User: What surface does this minibinder cover on its target, an SRPBCC family protein from Bacteroidota?

Target: MIKLQSRTGTVSSPPQNVYSFLSDFRNFTHLVPSEMLTDWKAETDSCSFRLSNLGMAGLRMVEREPFRLIKITGEGPHALAFFLWIQMKEAEPDATHIRLTLHADVPFLFSSMASGPLQNFLDMLLDKIVDFYSQQ

Starting binder: SEAARFRAAMRRLRELGFSEADARELYDRYGDDDFDDYDYKEVYERIRKGIKDENMRRVFDFLFNLIGDLGDDDDAKDFFRYFLRR

The two are predicted to dock like this:
Amino acid sequence: MIKLQSRTGTVSSPPQNVYSFLSDFRNFTHLVPSEMLTDWKAETDSCSFRLSNLGMAGLRMVEREPFRLIKITGEGPHALAFFLWIQMKEAEPDATHIRLTLHADVPFLFSSMASGPLQNFLDMLLDKIVDFYSQQ
Amino acid sequence: SEAARFRAAMRRLRELGFSEADARELYDRYGDDDFDDYDYKEVYERIRKGIKDENMRRVFDFLFNLIGDLGDDDDAKDFFRYFLRR
Repeated sequence: MIKLQSRTGTVSSPPQNVYSFLSDFRNFTHLVPSEMLTDWKAETDSCSFRLSNLGMAGLRMVEREPFRLIKITGEGPHALAFFLWIQMKEAEPDATHIRLTLHADVPFLFSSMASGPLQNFLDMLLDKIVDFYSQQ
Repeated sequence: SEAARFRAAMRRLRELGFSEADARELYDRYGDDDFDDYDYKEVYERIRKGIKDENMRRVFDFLFNLIGDLGDDDDAKDFFRYFLRR
């Protein structure tokens, strides 16, 4: 089991607004790389998209704690065993600390080589969230 | 040593589900570690065909796509070197 956390980022929006935006996959077109938007379809709590060489993949929100936490897992016939948490905490009035946590069930063979790419992915996702709010 | 690298590569390829004969053929083809002139998608597909375990294949595919979308050529070379040289 690989367990990773992103850096903590801060956005100039209160947790209520951050949570409302991030708890809806229909808003994620602003956050994911354009390469991942191929065949993108989303509802509030689920999405599907095409990954190169993998075919269709999907995500589902499986737990929500308003203004604090969103838990996501993989969905579909090619789903990898993982959980991703979006964690939110009030920093100041009108500001939120955001951190991502990933738990991935990766076979031991891949464990030593997978952590770096997955860490980079987590930090990129956080950077996208922070960048989105800095442009508002 | 070369013998240690060979044994490690065979172990990793066998854990991916390659037969001993298929693992040897792959090592003979790519174990020289010069990926500078290779089509990485072709190398990926050739290795992928030998992976018999569904879960191993999914993780291999996911990591290759993640590296290809977010990484560079050196990251792709290191990905293949992990299975074939170390």

Advisor: It covers a largely hydrophobic helical stretch of the target, from Leu109 to Met124, and the loops around Asn53, His78 and Pro107. The binder's fourth helix supplies most contacts, while its first and fifth gather around target Leu109. All structures and outcomes here are computed predictions, with no experiment behind them.

User: The first variant puts tryptophan in place of the binder's Glu15 and leucine in place of both Phe79 and Phe83. Among them, these touch target Leu109, Phe110 and Met113. What happens?

Advisor: It scores below the starting design, which remains the incumbent, the best so far. No reliable binding arrangement emerges. The smaller leucines may cover that greasy patch poorly, though the tryptophan could also be responsible.

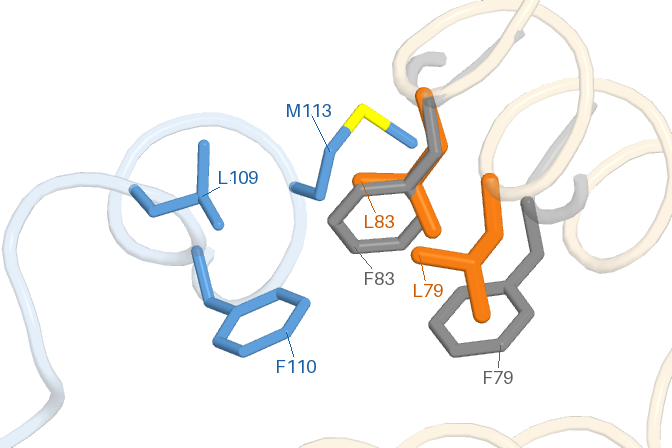
Leucines at binder positions 79 and 83 by target Leu109, Phe110 and Met113, with old side chains gray, new ones orange and target residues blue. In every panel, a dashed line is a polar contact in that particular model; only those that persist from model to model count as bonds in the text.

User: What about aspartate in place of Arg12, which lies against target Leu109, and asparagine in place of Leu70, which meets Phe121 and Met124?

Advisor: Predicted affinity is about level, so the incumbent stays. Asp12 still reaches target Leu109, while Asn70 only grazes Met124. New hydrogen bonds to target Asn53 and His78 may offset the lost packing.

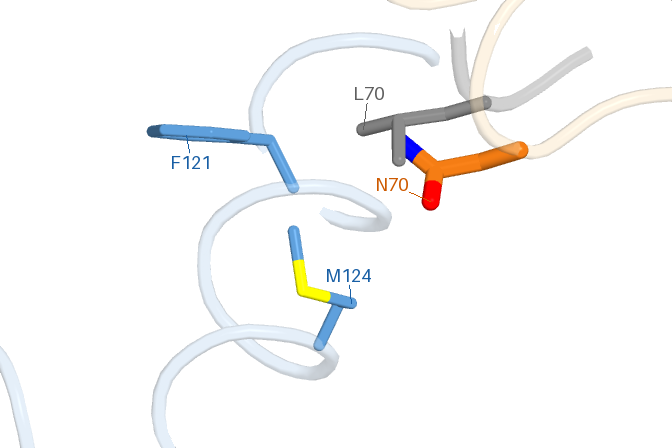
Asparagine in place of Leu70, near target Phe121 and Met124.

User: And tyrosine in place of both Asp69, which brushes target Glu35, and Lys77, which has no lasting target contact?

Advisor: This variant comes out ahead in the prediction and becomes the incumbent. Tyr69 settles against target Met36 and Met124, whose flexible, nonpolar side chains suit an aromatic ring, and a negative charge near Glu35 disappears. That is the likelier explanation, since Tyr77 stays off the target, but the swaps are not tested apart.

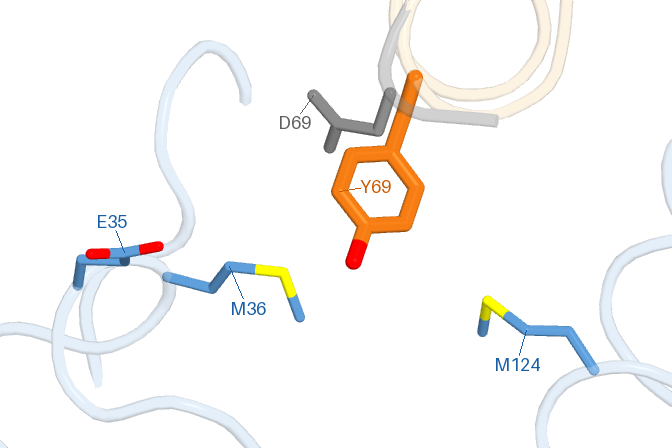
Tyrosine in place of Asp69, with target Glu35, Met36 and Met124.

User: Next come serine in place of Glu15, tyrosine in place of Leu63 and phenylalanine in place of Leu70. The originals touch, respectively, target Leu109; Phe110 and Ala114; and Asn120, Phe121 and Met124.

Advisor: Predicted affinity falls. Tyr63 adds target Val106 and Pro107, and Phe70 adds Met36, Pro117 and a backbone hydrogen bond to Asn120. However, binder Leu16 loses target Phe110, and binder Met56 and Val59 lose Pro107, so the rings may displace their neighbors.

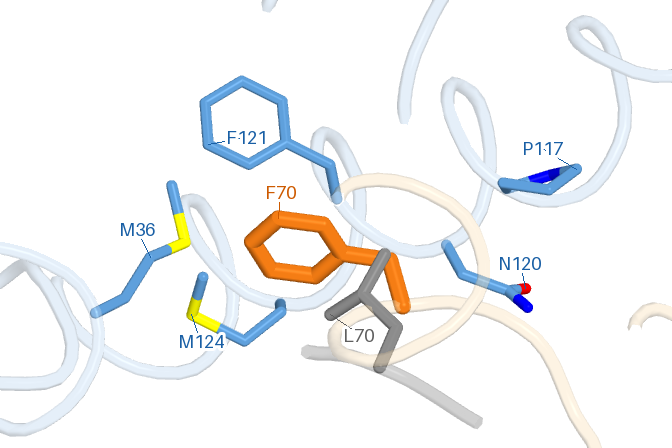
Phenylalanine in place of Leu70, among target Met36, Pro117, Asn120, Phe121 and Met124.

User: How about asparagine in place of Leu16, which rests on target Leu109 and Phe110, and tryptophan in place of Phe62, which rests on Leu80?

Advisor: That scores far below the incumbent, and the binder's placement becomes uncertain. A polar amide may suit the oily patch poorly, or tryptophan may be too large for its site.

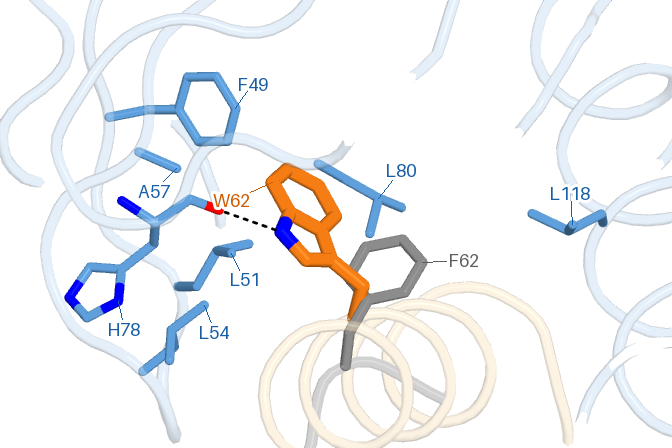
Tryptophan in place of Phe62, near target Leu51, Leu54, Leu80 and Leu118.

User: Suppose we use alanine in place of Val59, against target Pro107 and Phe110, and leucine in place of Tyr69, against Met36 and Met124?

Advisor: The pair comes out behind in the prediction. Ala59 keeps both partners, while Leu69 touches target Glu35 and Met36 but misses Met124. Leucine may be too short to bridge the methionines, and alanine may fill its space less well.

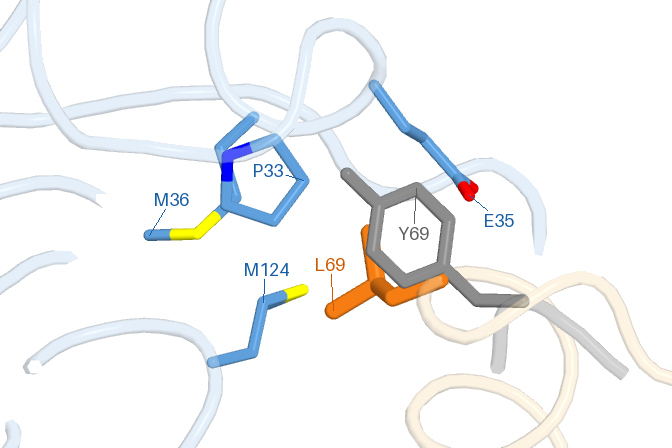
Leucine in place of Tyr69, with target Pro33, Glu35, Met36 and Met124.

User: Now take threonine in place of Leu16, isoleucine in place of Asn55 and leucine in place of Val59. Leu16 touches target Leu109 and Phe110, Asn55 skims Ala79 and Pro107, and Val59 meets Pro107 and Phe110.

Advisor: Predicted affinity falls sharply, with no dependable model of the complex. Both polar replacements for Leu16 accompany large losses, suggesting a need for hydrophobic bulk there, though neither is tested alone.

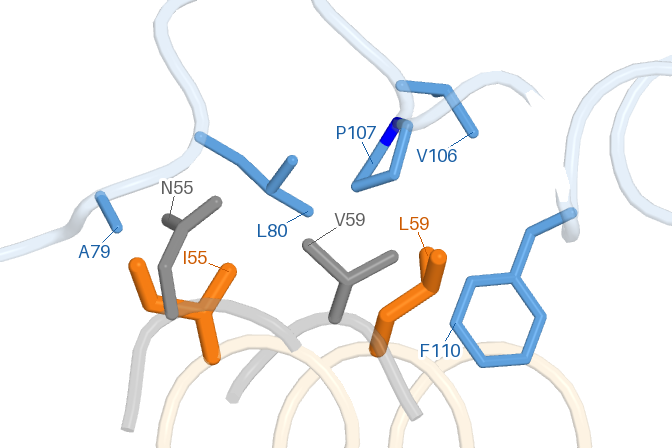
Leucine in place of Val59 and isoleucine in place of Asn55, near target Ala79, Pro107 and Phe110.

User: What of tyrosine in place of Phe62, on target Leu80, and histidine in place of Phe79, on Met113?

Advisor: This lands far behind in the prediction, without a trustworthy docking position. Both swaps keep a ring but bring polar atoms to nonpolar partners, where burying them is probably costly.

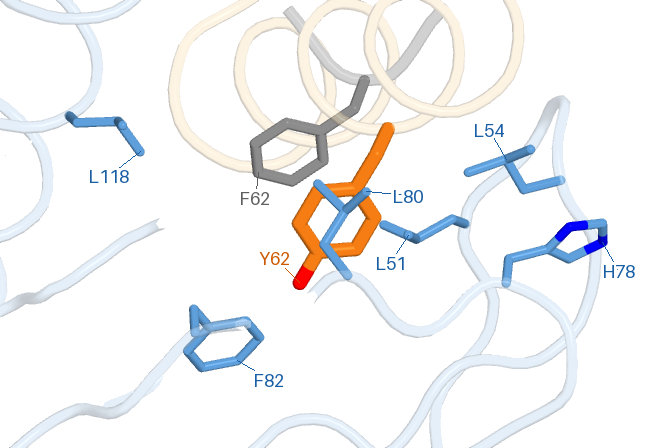
Tyrosine in place of Phe62, near target Leu51, Leu54, Leu80 and Leu118.

User: Then arginine in place of Phe79, on target Met113, with phenylalanine in place of Tyr82? That tyrosine contacts Leu109 and Met113, and hydrogen-bonds to Ser112 and the Leu109 backbone.

Advisor: It scores well below the incumbent, and no convincing complex forms. Removing the hydroxyl could matter, but every variant replacing Phe79 so far has lacked a reliable placement, which casts suspicion on the arginine.

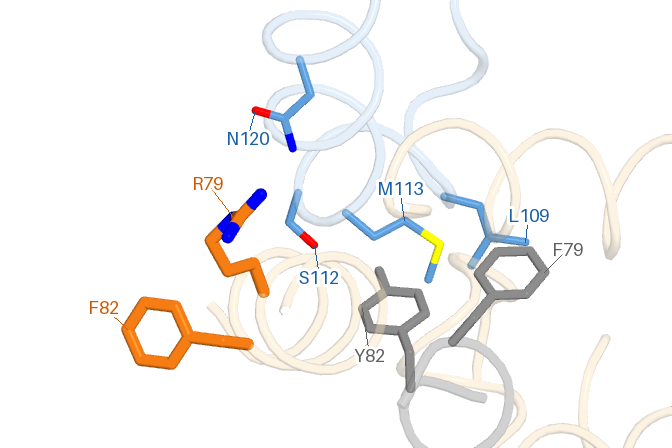
Arginine in place of Phe79 and phenylalanine in place of Tyr82, overlaid on the incumbent's pose by target Leu109, Ser112 and Met113.

User: Consider valine in place of Leu63, which touches target Phe110 and Ala114, and tyrosine in place of Leu66, which touches Pro117, Leu118 and Phe121.

Advisor: Predicted affinity falls steeply, leaving the binding arrangement unresolved. Both leucines face the target helix; valine might leave a gap there, while tyrosine might crowd it.

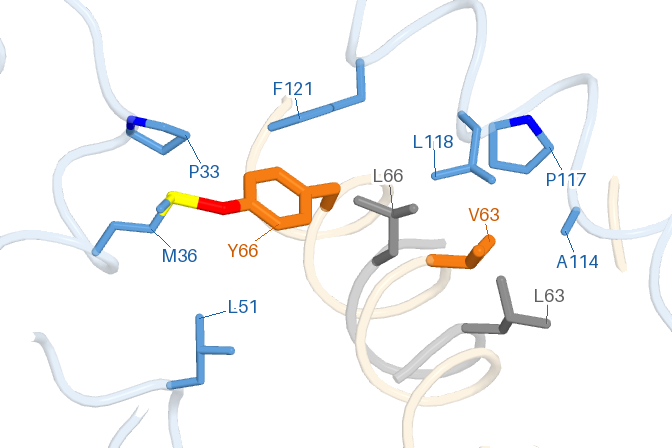
Valine in place of Leu63 and tyrosine in place of Leu66, near target Ala114, Pro117, Leu118 and Phe121.

User: What follows from leucine in place of Met56, tryptophan in place of Leu63 and methionine in place of Ile67? Met56 meets target Pro107 and Phe110, Leu63 meets Phe110 and Ala114, and Ile67 meets Pro117.

Advisor: The trio comes out far behind in the prediction, with no secure fit. All three remain hydrophobic, so shape is the likely issue, perhaps tryptophan's bulk.

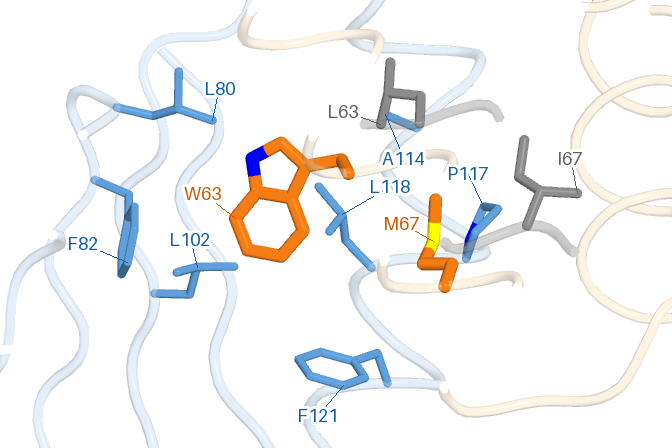
Tryptophan in place of Leu63 and methionine in place of Ile67, near target Ala114, Pro117 and Leu118.

User: And alanine in place of Glu15, beside target Leu109, with phenylalanine in place of Val59, beside Pro107 and Phe110?

Advisor: The variant scores below the incumbent. Ala15 keeps its partner and Phe59 adds target Val106 and Ala114, but binder Tyr69 loses target Met36 and binder Tyr82 loses its packing against Leu109. The ring may nudge the binder out of position.

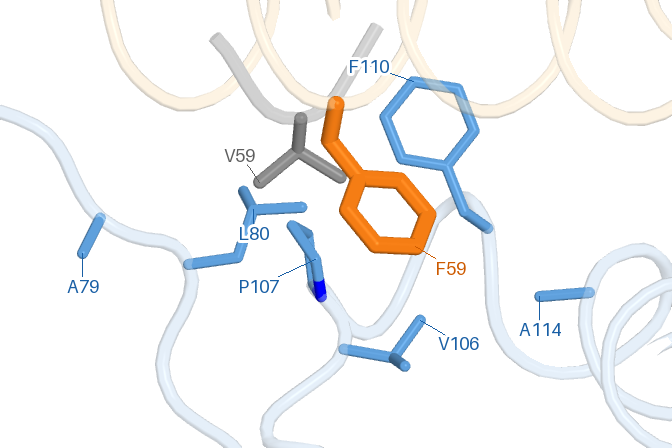
Phenylalanine in place of Val59, among target Val106, Pro107, Phe110 and Ala114.

User: Here are threonine in place of Val59, lysine in place of Gly68 and phenylalanine in place of Tyr82. Val59 touches target Pro107 and Phe110, Gly68 has no regular partner, and Tyr82 engages Leu109, Ser112 and Met113.

Advisor: Predicted affinity rises, making this the incumbent. Thr59, similar in size to valine, keeps the same partners, Lys68 makes no stable contact, and Phe82 retains only target Met113. Binder Leu70 gains target Pro117, but the contacts hardly explain the improvement. Lysine may steady the helix better than glycine. The hydrogen bonds of Tyr82 appear dispensable, strengthening the earlier suspicion of Arg79.

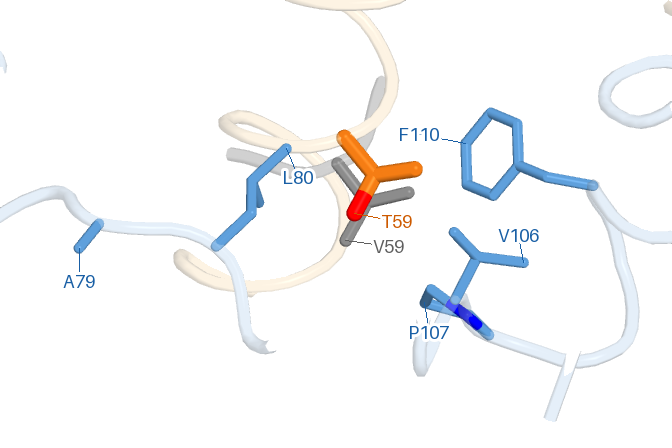
Threonine in place of Val59, near target Val106, Pro107 and Phe110.

User: What about tyrosine in place of Glu15, serine in place of Asn65 and leucine in place of Phe83? Glu15 touches target Leu109, Asn65 grazes Met36, Ser52 and Leu54, and Phe83 covers Leu109, Phe110 and Met113.

Advisor: That scores far below the incumbent. Tyr15 keeps its contact and Ser65 hydrogen-bonds to target Asn53, but Leu83 holds only Leu109. Losing the ring's broad coverage is a plausible cause, consistent with the first variant.

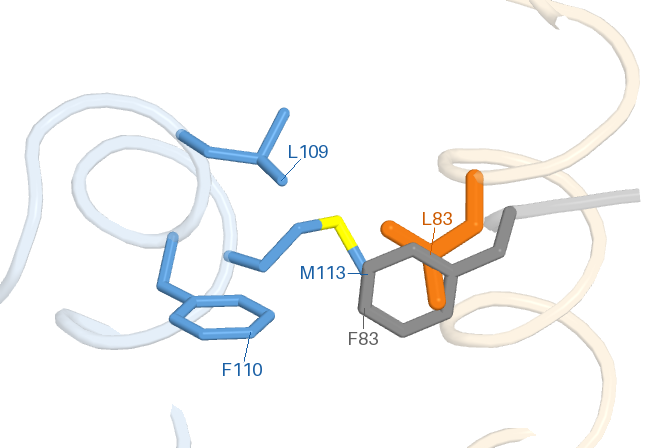
Leucine in place of Phe83, by target Leu109, Phe110 and Met113.

User: Next is arginine in place of Asn55, which just reaches target Pro107, with aspartate in place of Asn65, in faint contact with Met36, Ser52 and Leu54.

Advisor: This comes out ahead in the prediction and takes over as incumbent. Arg55 forms a salt bridge with target Asp105, hydrogen-bonds to its backbone and lies along Pro107. Asp65 hydrogen-bonds to target Asn53 and to the backbone of Asn53 and Leu54. Loops often expose backbone amides that suit a carboxylate. Either swap, or both, could supply the gain.

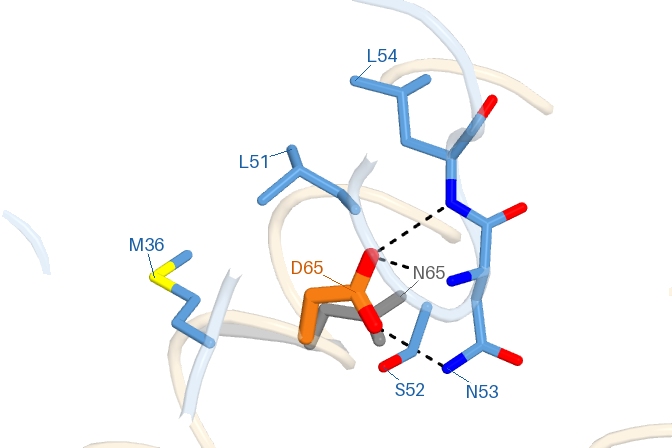
Aspartate in place of Asn65, beside target Ser52, Asn53 and Leu54.

User: How about serine in place of Phe60, on target Phe110, and alanine in place of Leu70, on Pro117 and Phe121?

Advisor: Predicted affinity falls a long way, and the binder shifts. Ser60 still touches target Phe110 and Ala70 keeps only Phe121, while the binder's first helix loses contacts with Leu109 and Phe110. Since asparagine was tolerated at position 70, losing the Phe60 ring seems the likelier cause.

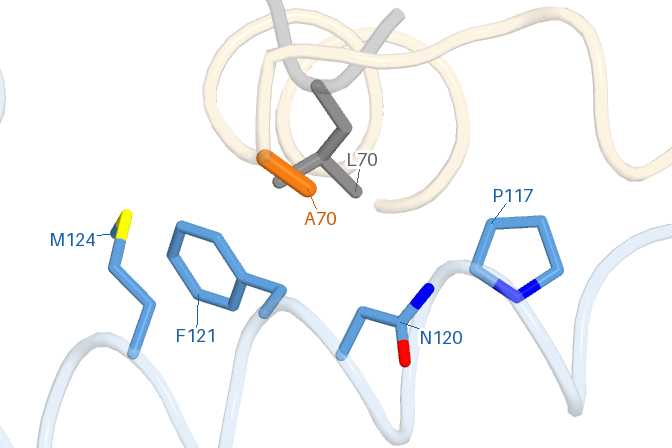
Alanine in place of Leu70, near target Pro117, Asn120, Phe121 and Met124.

User: And isoleucine in place of Thr59, against target Pro107 and Phe110, with lysine in place of Leu66, among Met36, Pro117, Leu118 and Phe121?

Advisor: It finishes far behind in the prediction. Ile59 keeps its partners. Lys66 forms a salt bridge with target Glu35 but retains only Phe121 of the old four, and binder Asp65 now sits near the like charge of Glu35. The ion pair probably cannot repay the lost hydrophobic packing.

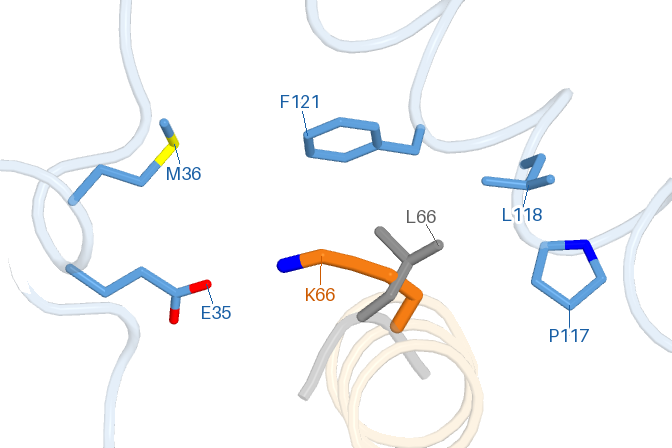
Lysine in place of Leu66, with target Glu35, Met36, Pro117, Leu118 and Phe121.

User: Which design is best overall, and what does this target want?

Advisor: The best carries forward Arg55, Thr59, Asp65, Lys68, Tyr69, Tyr77 and Phe82. It scores far above the start, with a confidently predicted interface.

Final binder: SEAARFRAAMRRLRELGFSEADARELYDRYGDDDFDDYDYKEVYERIRKGIKDERMRRTFDFLFDLIKYLGDDDDAYDFFRFFLRR

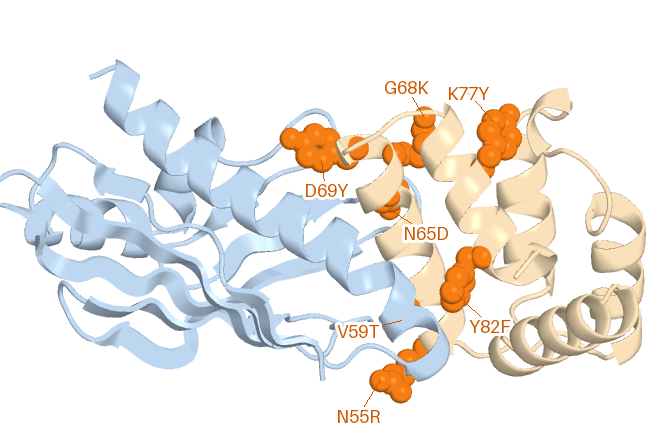
The final complex, with the target pale blue, the binder pale orange and side chains that differ from the start as orange spheres.

The predictions favor a closely fitted hydrophobic center, although the swaps come in groups and individual preferences remain inferences. Binder Leu16, Phe60, Phe79 and Phe83 cover the patch formed by target Leu109, Phe110 and Met113. Binder Leu63 and Leu66 follow the target helix, and Phe62 meets target Leu51, Leu54 and Leu80. Position 59 appears to suit a compact, branched residue such as threonine.

Around that center, they favor tyrosine at 69 across target Met36 and Met124, arginine at 55 facing target Asp105, and aspartate at 65 against the Asn53 loop. They argue against polar groups at 16, 62, 66 or 79, shrinking the rings at 60 or 83, and adding bulk at 59, 62 or 63, even when a swap brings new contacts.